The target is Immunity protein 74 from Actinoplanes, possibly a single domain of it, and the starting design is a 90-residue minibinder.

Target sequence: MAVHEIQSQSARTDTGVILRSVDRENMRAEYQGRRILLGVERGVGTDVVYLPKTPAWEDGEPISAEDLAVVKDGVVEILRHWGSATEFYTLSV

Starting sequence: SYSDVDYGDKRYWPIVVIVPDPEGRRIPEDLAEKARRFLEENGLAGKLSVRVRRKEDLWVAKAYPLPGGAPDSEEEARSIKKRLLEVLEQ

The binder lies against the target's strands and adjoining loops. Binder V16 and V60 pack on target E41, I18 on V48 and Y89, and L58 on Y89. Binder R53 and K62 form salt bridges with target E41, and K81 with E87, while the backbone of binder P14 hydrogen-bonds to that of target V44. All structures and binding changes described here are computed predictions, not observations. Each round is compared with the parent, the best design up to that point.

## Round 1: I18T

Binder I18, on the first strand, packs on target V48 and Y89. The I18T variant's predicted engagement with the target remains steady. Threonine keeps this packing and hydrogen-bonds to target E87, perhaps offsetting its smaller nonpolar surface.

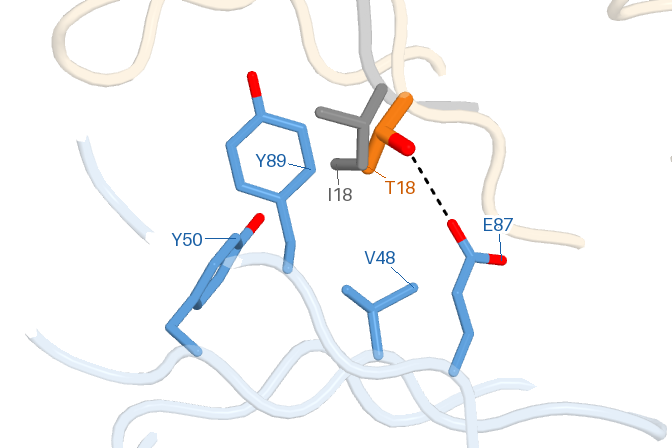
I18T beside target V48, Y50, E87 and Y89, with the old side chain gray, the new one orange and target residues blue. Each close-up shows one of several predicted models, with close polar atoms joined by dashes; some don't hold up in repeat predictions, and the text doesn't count them.

## Round 2: Y7F

Binder Y7, in the first helix, grazes target W82. In silico, Y7F looks like a wash. Phenylalanine packs on target R42, and the hydroxyl appears dispensable.

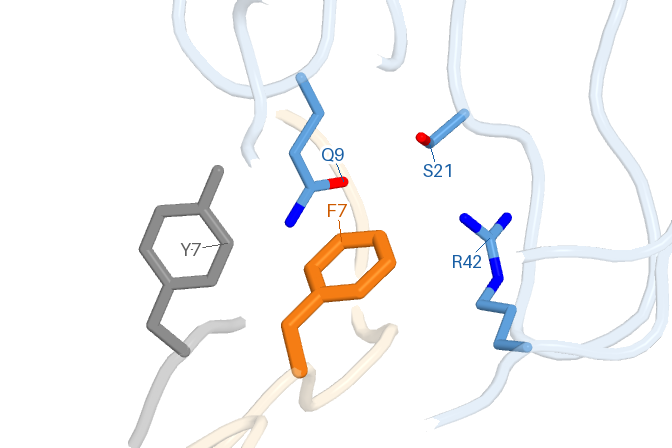
Y7F with target Q9, S21 and R42, the old binder overlaid on the new pose.

## Round 3: V60Y

Binder V60, on the third strand, rests against target E41. Predicted binding of the V60Y variant is severely impaired. Tyrosine still touches target E41, but binder R53 loses its salt bridge to that residue, suggesting that the ring crowds the charge pair.

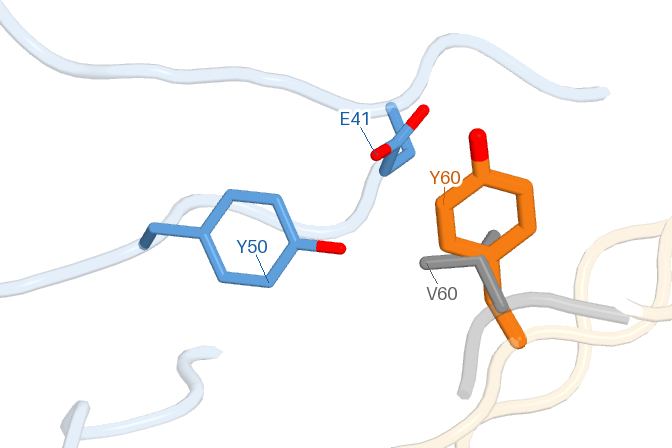
V60Y near target E41 and Y50.

## Round 4: V60H

Histidine replaces the same valine beside target E41. Under V60H, modelled binding is far worse. Histidine only brushes target E41 and Y50, and the salt bridges from binder R53 to target E41 and binder K10 to target D47 disappear. Either ring seems too bulky here.

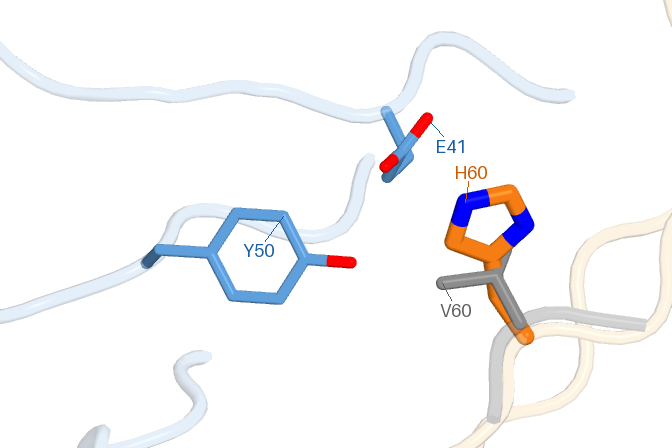
V60H near target E41 and Y50.

## Round 5: V16L/I18S/E56W

Binder V16 packs on target E41 and I18 on V48 and Y89, while loop residue E56 skims target L91 and V93. With V16L/I18S/E56W, engagement is expected to be greatly weakened. No reliable pose emerges, and the loss cannot be assigned to any one mutation.

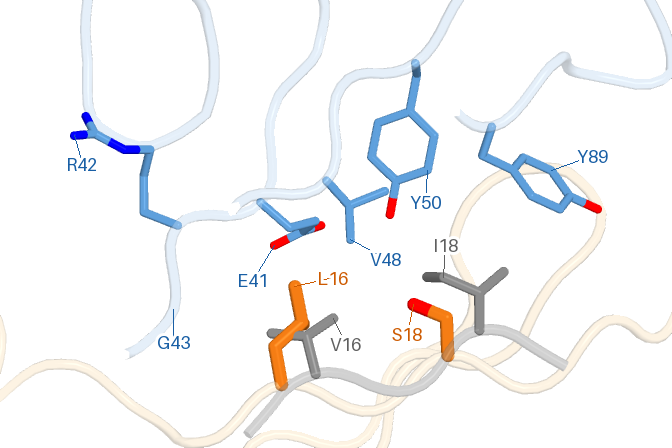
V16L and I18S among target E41, V48, Y50 and Y89.

## Round 6: I18F

Phenylalanine replaces binder I18 over target V48 and Y89. The prediction for I18F is a major setback. The binder cannot be placed with confidence, possibly because the ring outgrows the space that isoleucine and threonine fit.

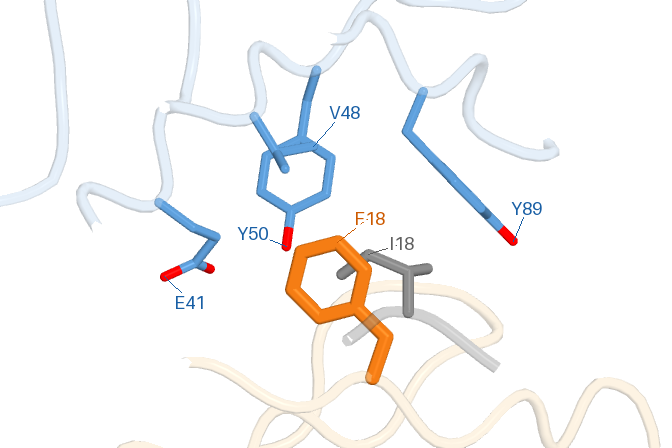
I18F with target E41, V48, Y50 and Y89.

## Round 7: I18Y

Tyrosine takes the place of binder I18, again facing target V48 and Y89. The I18Y variant's predicted engagement fades sharply. The pose is again uncertain, consistent with a size limit that an added hydroxyl cannot relieve.

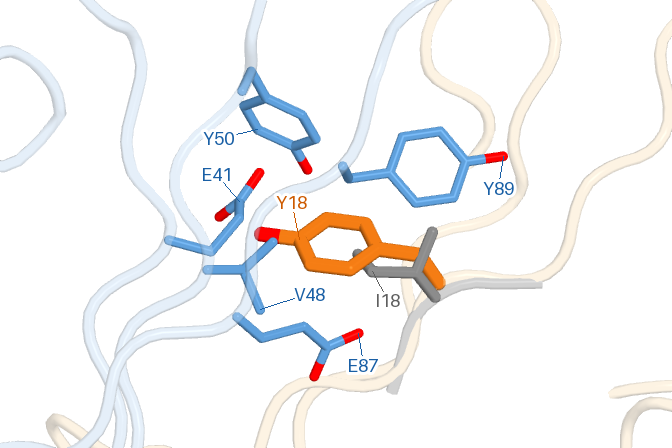
I18Y overlaid on the parent's pose, near target V48, E87 and Y89.

## Round 8: W13L

Binder loop residue W13 lies on target R42 and G43. Computationally, W13L looks like an upgrade, and it becomes the parent. Leucine packs on target G43 and V44, where a smaller nonpolar side chain may fit better. Binder E56 also gains hydrogen bonds to target S92 and packing on L91, so a wider adjustment may contribute. Binder K10 lets go of target D47 and S84, and binder P20 of target Y89.

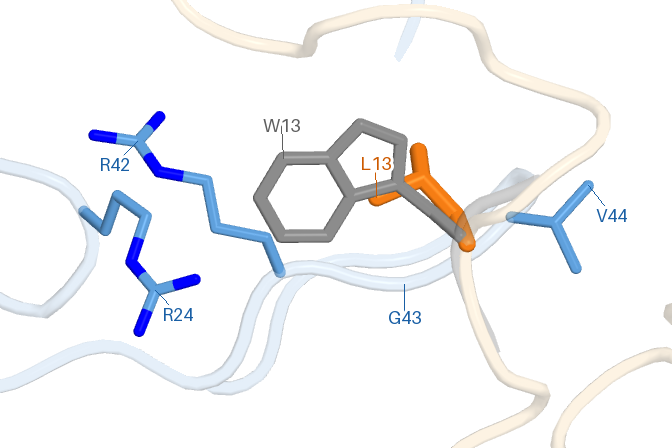
W13L beside target R42, G43 and V44.

## Round 9: K10R

Binder K10, in a loop, now has only glancing contact with target V44, W82 and G83. Predicted binding of the K10R variant is essentially unchanged. Arginine hydrogen-bonds to the backbone of target W82 and packs on G83, but these peripheral contacts apparently add little.

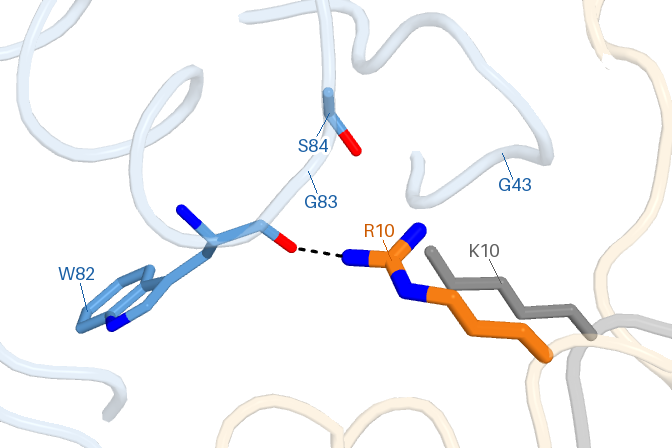
K10R near target W82, G83 and S84.

## Round 10: V16T

In this parent, binder V16 packs on target E41 and V48. Under V16T, computed binding is much worse. Threonine retains target E41 but loses V48. Since the shapes are similar, the likely cost is a hydroxyl where a methyl group made nonpolar contact.

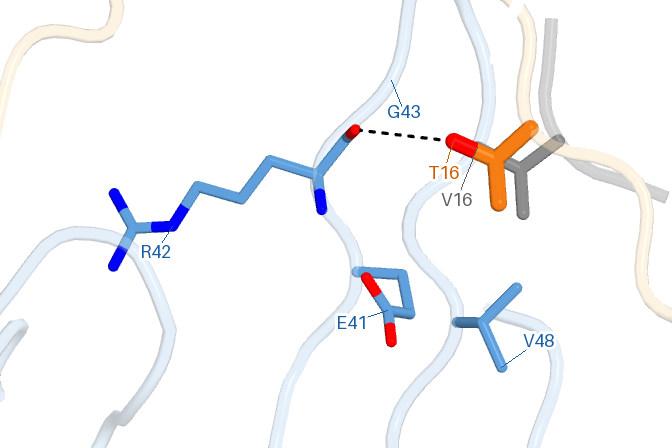
V16T with target E41, R42, G43 and V48.

## Round 11: I18F

I18F returns in the W13L background, where binder I18 still contacts target V48 and Y89. If the binder takes on I18F, its engagement is predicted to suffer badly. The ring reaches target E41, V48, Y50 and Y89, but binder V16 loses its hold on target E41 and V48. The added bulk probably pushes this neighbor off the surface.

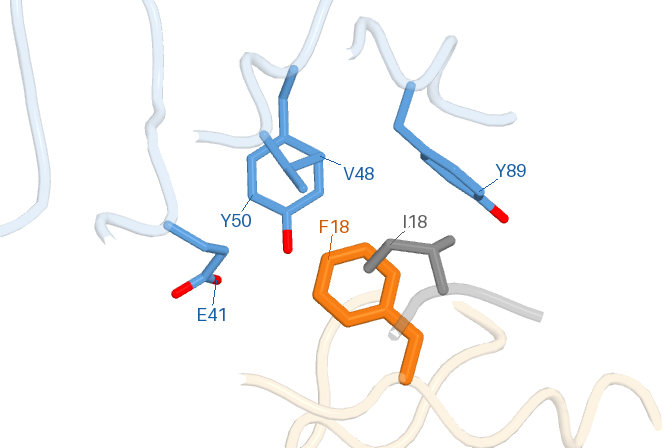
I18F among target E41, V48, Y50 and Y89.

## Round 12: Y7L/P14H/I18E

Binder Y7 packs on target R42 and W82, P14 shares a backbone hydrogen bond with target V44, and I18 covers target V48 and Y89. Together, Y7L/P14H/I18E gives a large predicted setback. No dependable pose results. Charge on a nonpolar patch or a loosened loop could be responsible, but the mutations are not tested separately.

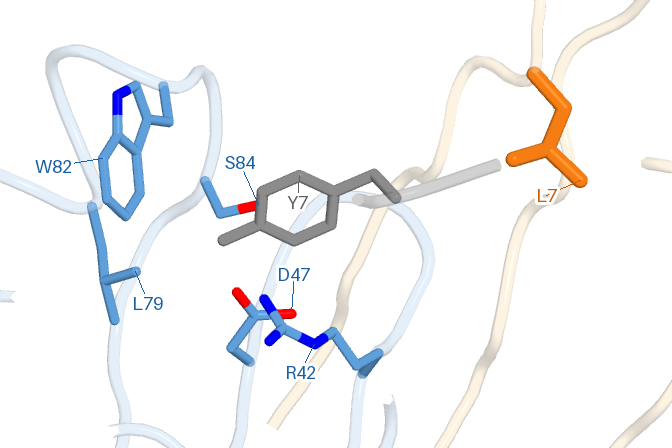
Y7L overlaid on the parent's pose, near target R42, W82 and S84.

## Round 13: K10D

This mutation reverses the charge of binder K10, which grazes target V44, W82 and G83. The K10D variant's modelled engagement holds steady. Aspartate makes no lasting target contact, suggesting that charge matters little here.

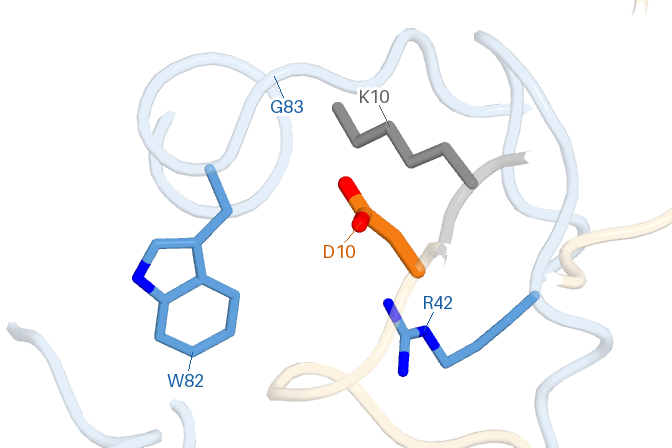
K10D with target R42, W82 and G83.

## Round 14: Y2M

Binder Y2, in the first helix, has no persistent target contact in this parent. In silico, Y2M makes little difference. Methionine also stays clear of the target, which likely explains the tolerance.

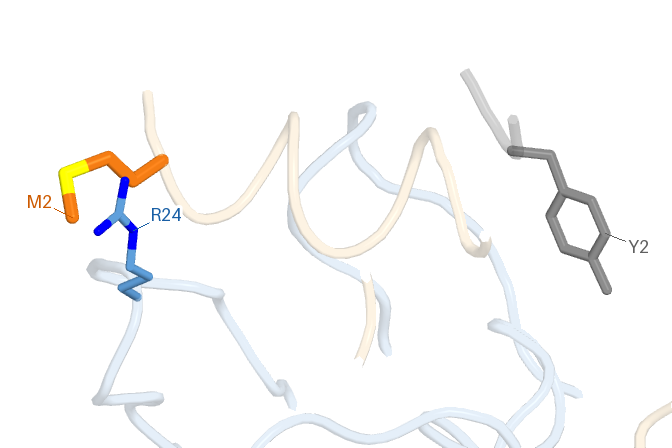
Y2M with target R24, the old binder overlaid on the new pose.

## Round 15: K55I

Binder K55, on the second strand, packs on target Y50. Predicted binding of the K55I variant is about the same. Isoleucine contacts target Y50 and L91, and binder L13 reaches target R42. Position 55 may need only an aliphatic surface, which lysine also supplies.

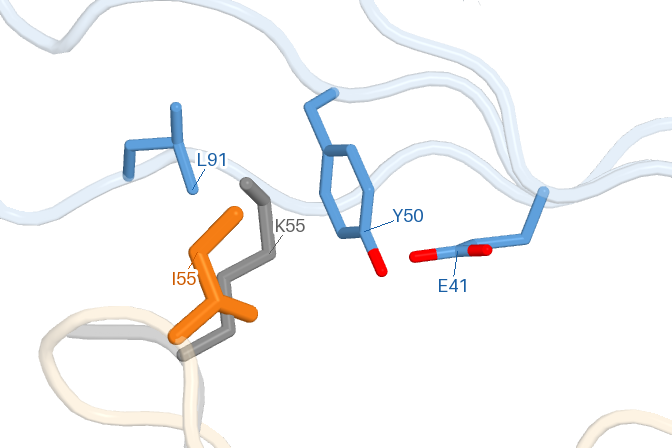
K55I beside target E41, Y50 and L91.

## Round 16: D6Q/D9R/E74L

Binder D6, in the first helix, brushes target Q9, S21 and R24; loop residue D9 has no stable contact; and E74, in the third helix, packs on target G45. Under D6Q/D9R/E74L, predicted binding is better, and all three mutations are carried forward.

Binder Q6 packs on target W82 and G83, R9 remains free, and L74 only grazes target G45. Binder Y7 shifts from target R42 to V44, and binder K10 hydrogen-bonds to target S84 and the W82 backbone. Removing acidic side chains may suit the acid-bearing target face, but no single mutation can be credited.

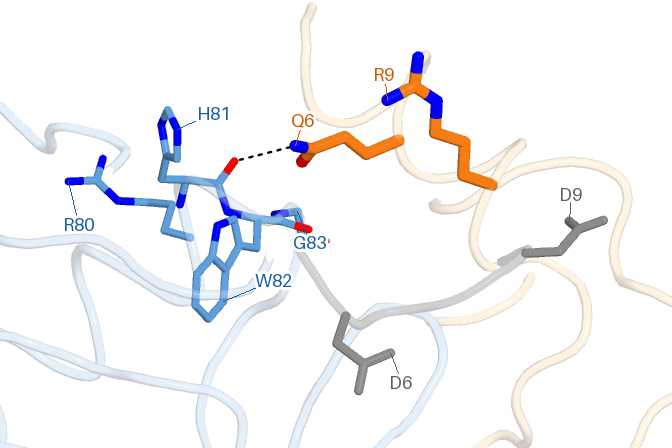
D6Q and D9R near target R80, H81, W82 and G83, the old binder overlaid on the new pose.

## Round 17: D57P

Binder loop residue D57 makes only slight contact with target S92. With D57P, engagement is expected to be enhanced, and the variant becomes the parent. Proline packs on target L91 and S92. Binder E56 trades its earlier contacts with these residues for a backbone-to-backbone hydrogen bond with S92, while binder K55 reaches target L91 and binder L74 reaches target V44. Proline plausibly stiffens the loop in a shape that matches the target's C-terminal end.

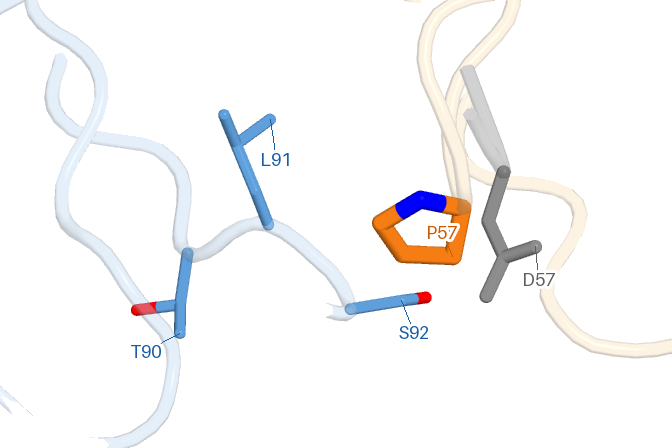
D57P against target T90, L91 and S92.

## Round 18: Y7F

Binder Y7 now packs on target D23 and R24 and hydrogen-bonds to the D23 backbone. The prediction for Y7F is a neutral change. Phenylalanine keeps no steady target contact, so the tyrosine's interactions seem to contribute little.

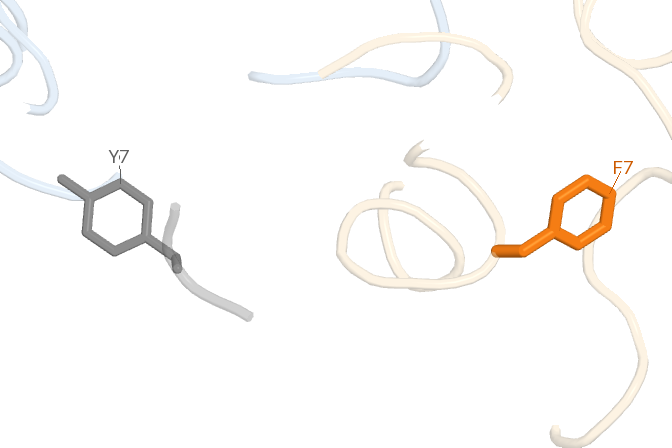
Y7F, the old binder overlaid on the new pose, with no target residue close enough to draw.

## Final design and target preferences

The best design is the round 17 variant, carrying D6Q/D9R/W13L/D57P/E74L. It has a confidently modelled interface and far better predicted binding than the start.

Final sequence: SYSDVQYGRKRYLPIVVIVPDPEGRRIPEDLAEKARRFLEENGLAGKLSVRVRRKEPLWVAKAYPLPGGAPDSLEEARSIKKRLLEVLEQ

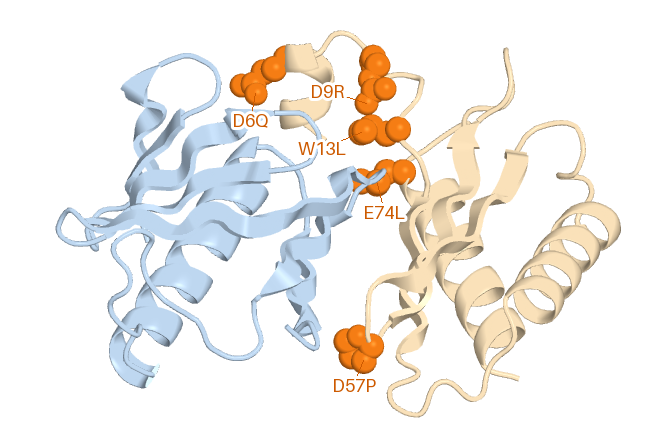
The final complex, with the target pale blue, the binder pale orange and the side chains that differ from the start as orange spheres.

The predictions favor compact, β-branched binder residues over target E41, V48 and Y89: valine at 16 and 60, and isoleucine or threonine at 18. Around this core, the final design retains binder L58 on target Y50 and Y89, the salt bridges from binder R53 and K62 to target E41 and from binder K81 to target E87, and the backbone bond from binder P14 to target V44.

At the flanking loops, the predictions favor leucine at binder position 13, against target R42 to V44, and proline at 57, against target L91 and S92. D6Q/D9R/E74L is supported only as a set. Binder positions 2, 7, 10 and 55 tolerate the single mutations tried without a clear gain. The changes to avoid are aromatic rings at 18 or 60 and polar threonine at 16, which, where a pose is available, cost binder V16 its packing on target V48 or binder R53 its salt bridge to target E41.